The target is the bacterial CdiA-CT RNase A domain-containing protein from Pseudomonas.

Target sequence: MSTFERVESAEWAVSQTLKASRLRILMYSKTQFIRKSNRLVLDFDAQQEVGWGIYRSAPNTPVTMTRLRAIIEFVEFNHMPRYILTAFPIP

Starting minibinder: SEEEFFDALADGIVPDETVGKSDDELKELLKQRVEVALDKMAERYGGEAVAELKKKLYVQLNDESKSVEEIVSAVLDLLIEFLKEEKEKRANQ

A model of the two together, with the target as the first chain:
């Protein structure tokens, strides 16, 4: 379980993640018709606090997190290509 | 399968991340990776089949007016078009 500390931190961290992987995102968007998976997982270390989380093994001890995972899901809706972006801090 | 082959080619051409690399470094890396991809395509489809594609790819890779994103987009478009043409040839045999 994890959450971003602030909305501004989340927006910045996600923006940095997408920027770092912009060529892979471009590739995945153009090659969707041949891929078995419609999900692109991007892990990024912002190298500063972006949020916190709790391990199952120590649920009462919050852990500060500097890394995040962004998941881009490429879908078709009403015959139009679209994507869904989900992001959250990770250890 | 042919889809798995193309998927692997695309993954081999496009760098996983761009942090810490200049546009020139990325362009040089793309040239090297496209050369590897062309060798694999020639092995699978024959050197004659890929000769025209190779010329088109080098035009894009050597276009100094293009950003790295524009080059990647153009390279992928050429590969996708080649794949579509090969599928049509095989469907007509």
């Amino acid at each position: 379980m994890s959450t971003f500390e602030r909305v501004e931190s989340a927006e910045w961290a996600v923006s940095q993640t997408l920027k770092a992987s912009r060529l892979r995102i471009l590739m995945y968007s153009k090659t969707q018709f041949i891929r078995k998976s419609n999900r692109l997982v991007l892990d990024f270390d912002a190298q500063q606090e972006v949020g916190w989380g709790i391990y199952r093994s120590a649920p009462n001890t919050p852990v500060t997190m500097t890394r995040l995972r962004a998941i881009i899901e490429f879908v078709e809706f009403n015959h139009m290509p679209r994507y869904i972006l989900t992001a959250f801090p990770i250890p | 399968s042919e889809e798995e082959f193309f998927d692997a080619l695309a993954d081999g051409i496009v760098p996983d991340e761009t942090v810490g690399k200049s546009d020139d470094e990325l362009k040089e890396l793309l040239k090297q990776r496209v050369e590897v991809a062309l060798d694999k395509m020639a092995e699978r489809y024959g050197g004659e089949a890929v000769a025209e594609l190779k010329k088109k790819l080098y035009v894009q890779l050597n276009d100094e007016s293009k950003s790295v994103e524009e080059i990647v987009s153009a390279v992928l478009d050429l590969l996708i078009e080649f794949l579509k043409e090969e599928k049509e040839k095989r469907a007509n045999q």

All structures and outcomes here come from computational prediction, with nothing measured in an assay.

Round 1 makes the binder replacements Asp7Phe/Asp77Met, and predicted affinity is essentially unchanged. Asp7 in helix 1 forms a salt bridge with target Arg35, and Asp77 in helix 4 forms one with target Lys30. Phe7 instead rests against target Ile34 and Arg35, while Met77 only grazes the lysine. New packing may offset the lost charge pairs, and the starting design remains the current lead.

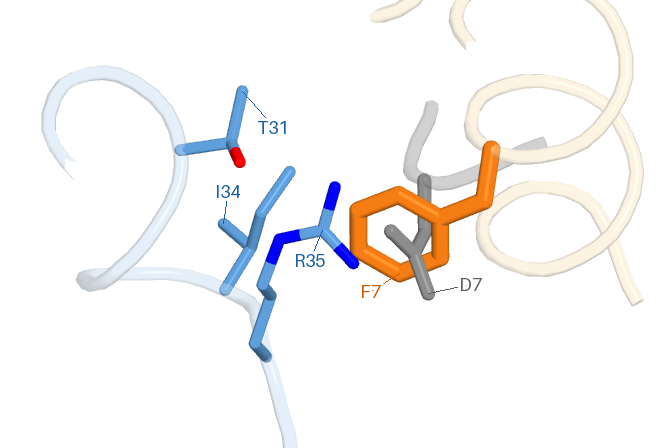
Asp7Phe, with the old side chain in gray, the new one in orange, and target Thr31, Ile34 and Arg35 in blue. Dashes in these pictures mark polar contacts in a single prediction; only those that persist from model to model count as bonds in the text.

Round 2 tries Ile80Val, and predicted affinity holds steady. Shortening this helix 4 side chain moves its contact from target Phe33 to neighboring Ile34, apparently an even trade of hydrophobic partners.

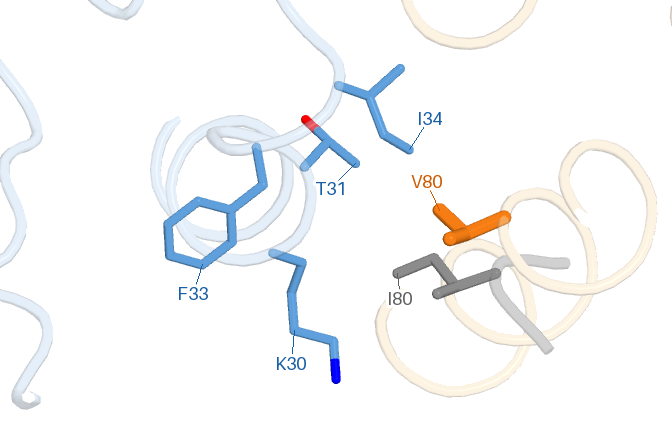
Ile80Val beside target Lys30, Thr31, Phe33 and Ile34.

Round 3, Thr18Met, leaves predicted affinity about the same. In the binder's loop, Thr18 hydrogen-bonds to target Ala20 and Arg22 and touches target Leu23. Methionine gives up those bonds but lies along the arginine and leucine, which may compensate.

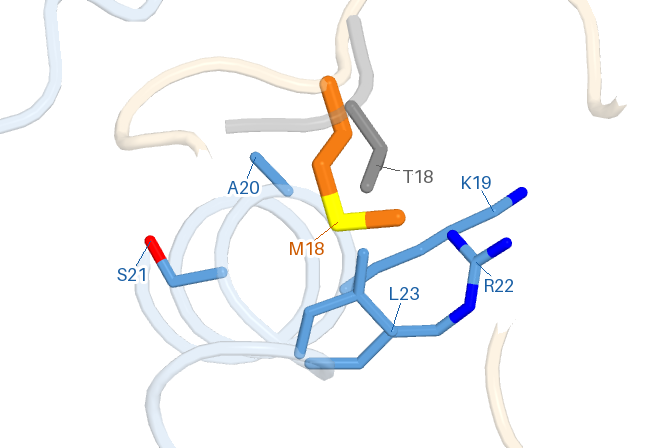
Thr18Met with target Ala20, Arg22 and Leu23.

With Ser73Gly in round 4, predicted affinity hardly moves. Glycine has no hydroxyl to maintain the hydrogen bond from this helix 4 position to target Lys30, so that bond seems dispensable.

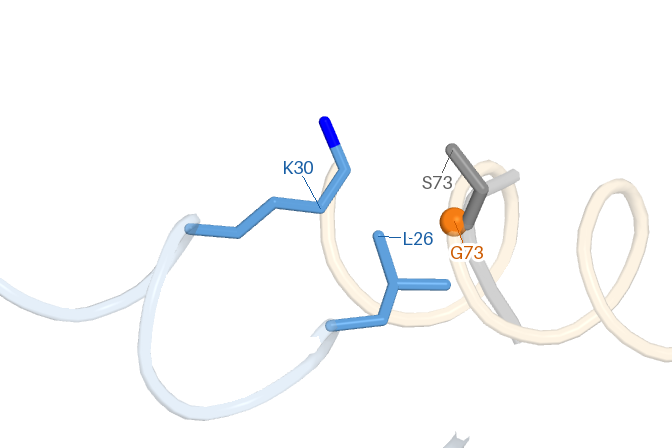
Ser73Gly near target Leu26 and Lys30.

Round 5 introduces Ala51Glu/Lys55Glu, with no appreciable change in predicted affinity. Both positions lie in helix 3, and neither consistently touches the target before or after gaining a negative charge.

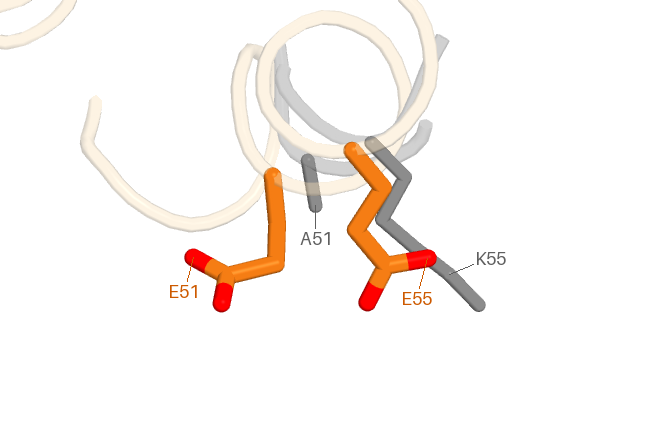
Ala51Glu/Lys55Glu, with no target residue close enough to draw.

In round 6, Glu4Leu/Thr18Asn keeps predicted affinity level. Leu4 in helix 1 loses the glutamate's salt bridge to target Lys36 and finds no stable partner. Asn18 preserves the hydrogen bonds to the backbone of target Ala20, though not the one to target Arg22. The lost polar links appear to matter little, perhaps because water competes for them.

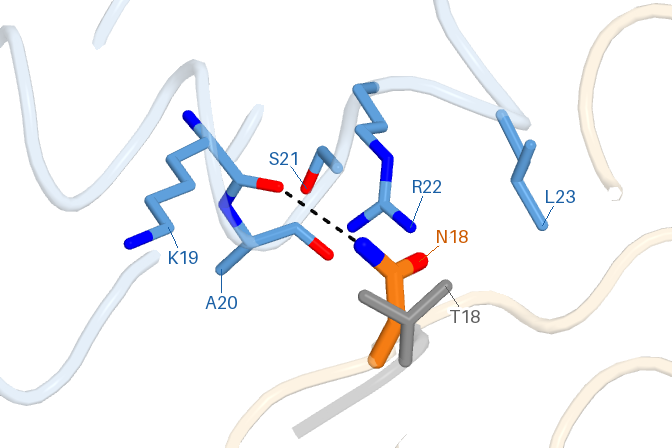
Thr18Asn alongside target Ala20, Arg22 and Leu23.

Round 7 tests Glu17Met, and predicted affinity is again unchanged. The loop glutamate only brushes target Ala20, whereas methionine settles against both that alanine and target Phe44. The contacts do not explain why the added packing brings no gain.

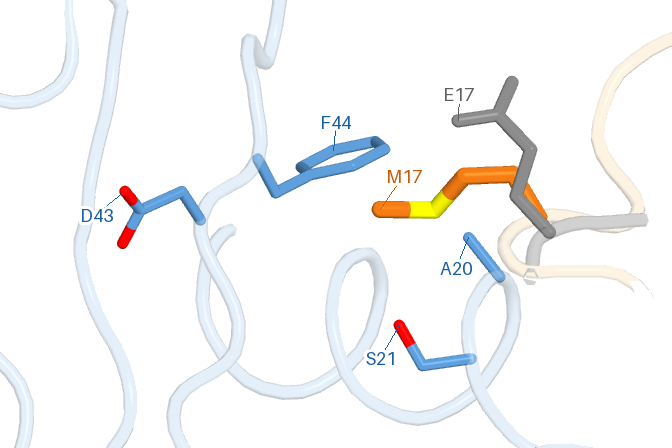
Glu17Met near target Ala20, Ser21, Asp43 and Phe44.

Round 8 brings Val14Trp/Asp16Gln, and predicted affinity decreases sharply. In the current lead's loop, Val14 nestles against target Leu23 and Met27, while Asp16 pairs with target Arg24. The variant cannot be placed reliably on the target, so its contacts are unknown. Tryptophan may be too bulky for the valine's space, but the two replacements are not separated here.

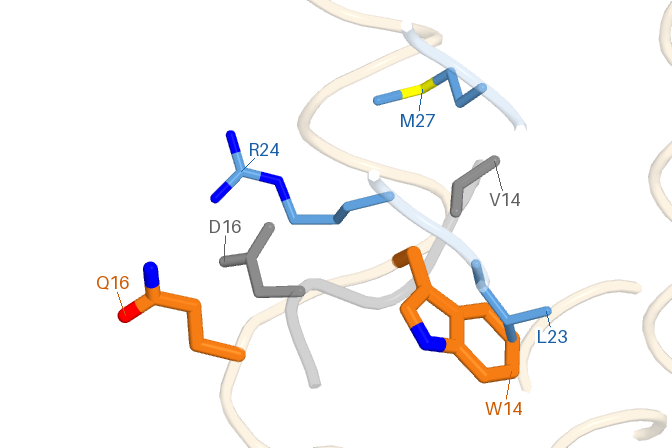
Val14Trp/Asp16Gln laid onto the earlier design's pose, with target Leu23, Arg24 and Met27.

Round 9 makes Asp16Ser, and predicted affinity stays where it was. Serine loses the salt bridge to target Arg24, and the bridge from binder Asp11 to target Arg35 also disappears. Losing the charge at position 16 is therefore unlikely to explain round 8 alone. Suspicion falls on tryptophan, although glutamine is untested by itself.

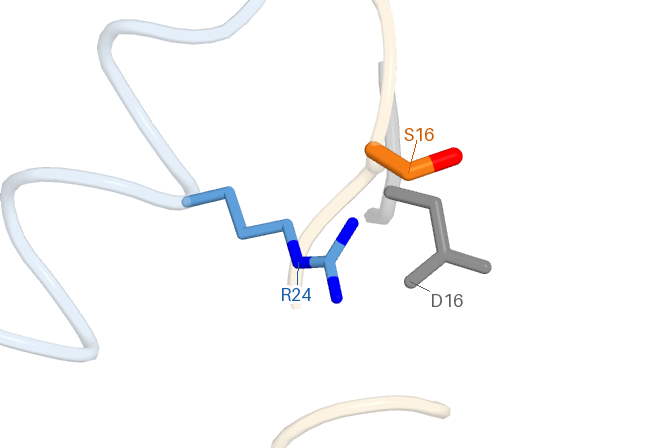
Asp16Ser beside target Arg24.

In round 10 the replacement is Asp7Glu, and predicted affinity increases. Glutamate keeps the salt bridge to target Arg35 and also packs against that residue. Its extra methylene plausibly allows both interactions in this pose, where aspartate offers only the charge pair and phenylalanine only packing. This variant replaces the starting design as the current lead.

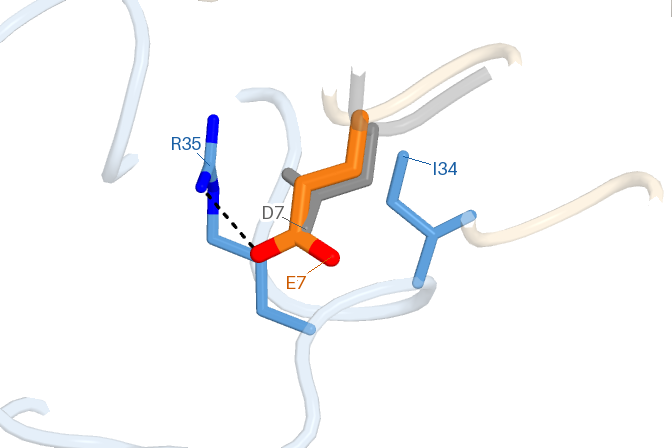
Asp7Glu with target Ile34 and Arg35.

Round 11 adds Ile13Phe/Ala91Leu, and predicted affinity increases. Ile13 in the loop has no lasting target contact, but Phe13 lies against target Leu23, Arg24 and Met27, whose nonpolar portions suit an aromatic ring. Position 91, in helix 4, stays off the interface. Phe13 is thus the likelier contributor, though neither replacement is tested alone.

The binder also shifts. Its Glu3 now pairs with target Arg35, while its Glu7 stops packing there and its Glu4 loses the bridge to target Lys36. Both replacements join Glu7 in the current lead.

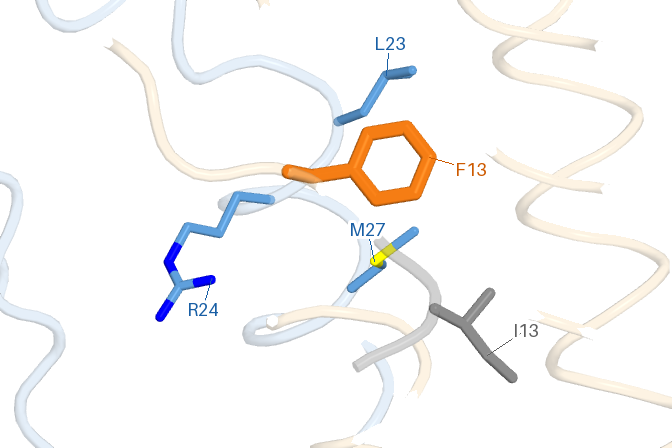
Ile13Phe with target Leu23, Arg24 and Met27, the old binder laid onto the new pose.

Round 12 tries Val19Phe, giving a large decrease in predicted affinity. Val19 in the loop fits against target Ala20 and Phe44, whereas Phe19 scarcely reaches the alanine. The pose shifts, and binder Glu3 loses target Arg35. The ring probably cannot fit where the compact valine sits, and Val19 is retained.

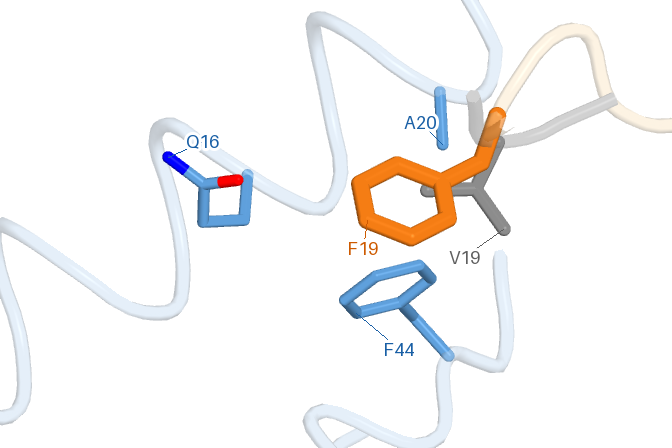
Val19Phe near target Gln16, Ala20 and Phe44.

After Glu7Asp/Val68Ile in round 13, predicted affinity is much the same. Glu7 has only a glancing contact with target Arg35 in the current lead, and Asp7 restores a salt bridge. In helix 4, either side chain at position 68 meets target Leu23. Glutamate's earlier advantage may belong to the earlier pose, although the paired replacements could mask each other. Neither is kept.

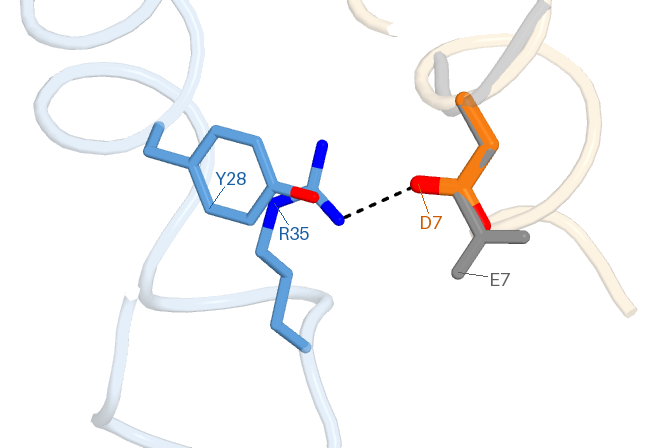
Glu7Asp beside target Tyr28 and Arg35.

Round 14 combines Glu3Asp/Phe6Ile, and predicted affinity decreases steeply. In helix 1, the shorter Asp3 loses both packing and the salt bridge with target Arg35. Ile6 still touches target Ile34 but, unlike phenylalanine, misses target Thr31. The binder shifts, drawing its Phe13 away from target Leu23 and Arg24. Reduced reach at either position could be responsible, and the pair is discarded.

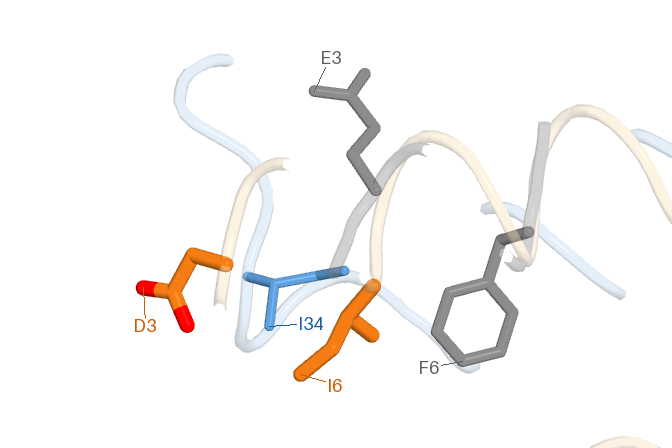
Glu3Asp/Phe6Ile with target Ile34, the old binder laid onto the new pose.

With Glu69Gln in round 15, predicted affinity decreases greatly. Glu69 in helix 4 forms a salt bridge with target Arg22 and leans on target Leu23 and Leu26. The variant adopts a different pose, placing Gln69 against target Arg35 and Lys36. Because glutamine is similar in size but neutral, the charge probably helps set the binder's orientation. Glu69 stays.

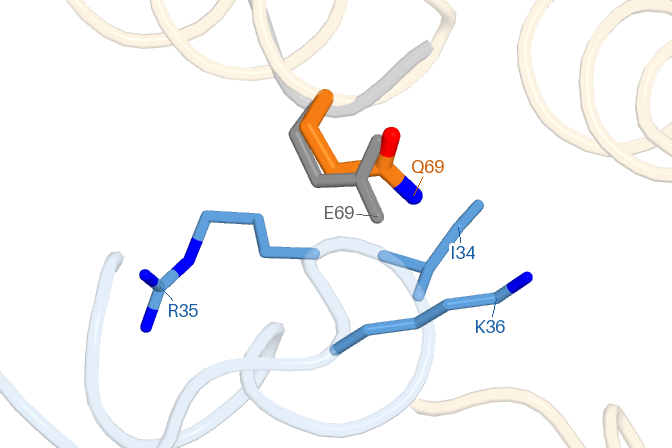
Glu69Gln with target Ile34, Arg35 and Lys36, the old binder laid onto the new pose.

Round 16, Glu43Lys, has no real effect on predicted affinity. This helix 2 position makes no sustained target contact with either charge, and the current lead stands.

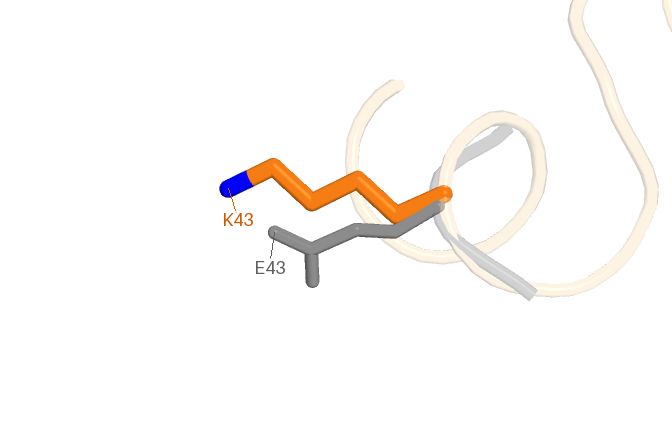
Glu43Lys, with no target residue near enough to show.

Round 17 tests Phe13Val/Glu69Asp, and predicted affinity decreases by a wide margin. Val13 loses the ring's contacts with target Leu23, Arg24 and Met27. Asp69 keeps the bridge to target Arg22 but no longer reaches target Leu26. The pose also shifts, separating binder Glu3 from target Arg35. Losing the ring is a plausible cause, but the shorter acid may contribute too.

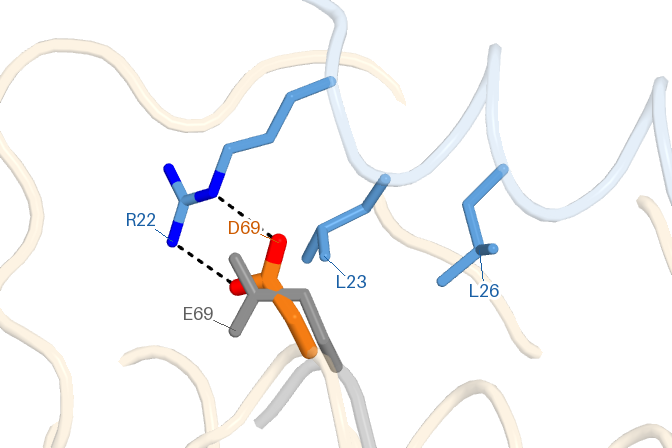
Glu69Asp beside target Arg22, Leu23 and Leu26.

The best design overall comes from round 11 and carries Asp7Glu/Ile13Phe/Ala91Leu. Its predicted affinity is far higher than that of the starting design, and its interface is modelled with confidence.

Final sequence: SEEEFFEALADGFVPDETVGKSDDELKELLKQRVEVALDKMAERYGGEAVAELKKKLYVQLNDESKSVEEIVSAVLDLLIEFLKEEKEKRLNQ

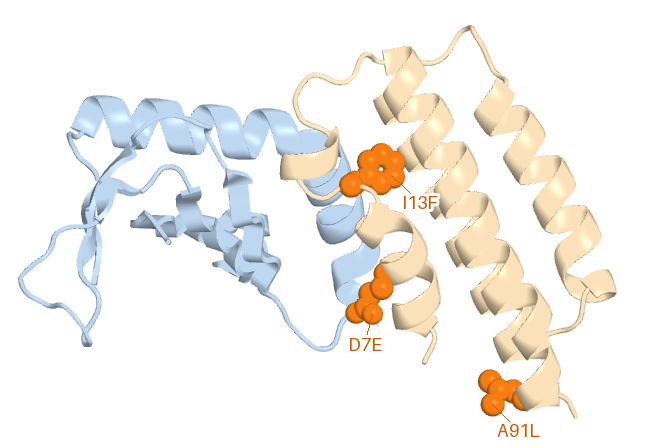
The final complex, with the target in pale blue, the binder in pale orange, and side chains that differ from the start as orange spheres.

The predictions favor a binder that covers target Leu23, Leu26 and Met27 with hydrophobic side chains. Binder Phe13 provides an aromatic ring from the loop, while Val68, Val72 and Leu76 provide aliphatic packing from helix 4. Compact binder Val19 suits target Ala20 and Phe44, and binder Phe6 spans target Thr31 and Ile34. Around this packing, the favored design pairs acids with arginines: binder Glu69 with target Arg22, the best-supported charge pair, and binder Glu3 with target Arg35, which an acid at binder position 7 can also reach.

The predictions argue against neutralizing binder Glu69 or placing a bulky ring at position 19, and possibly at 14. They also disfavor shrinking positions 3 and 6 together, or 13 and 69 together. The replacements tried at binder positions 4, 17, 18, 73, 77 and 80 are tolerated, at least in the starting pose, while charge changes away from the interface offer no predicted gain.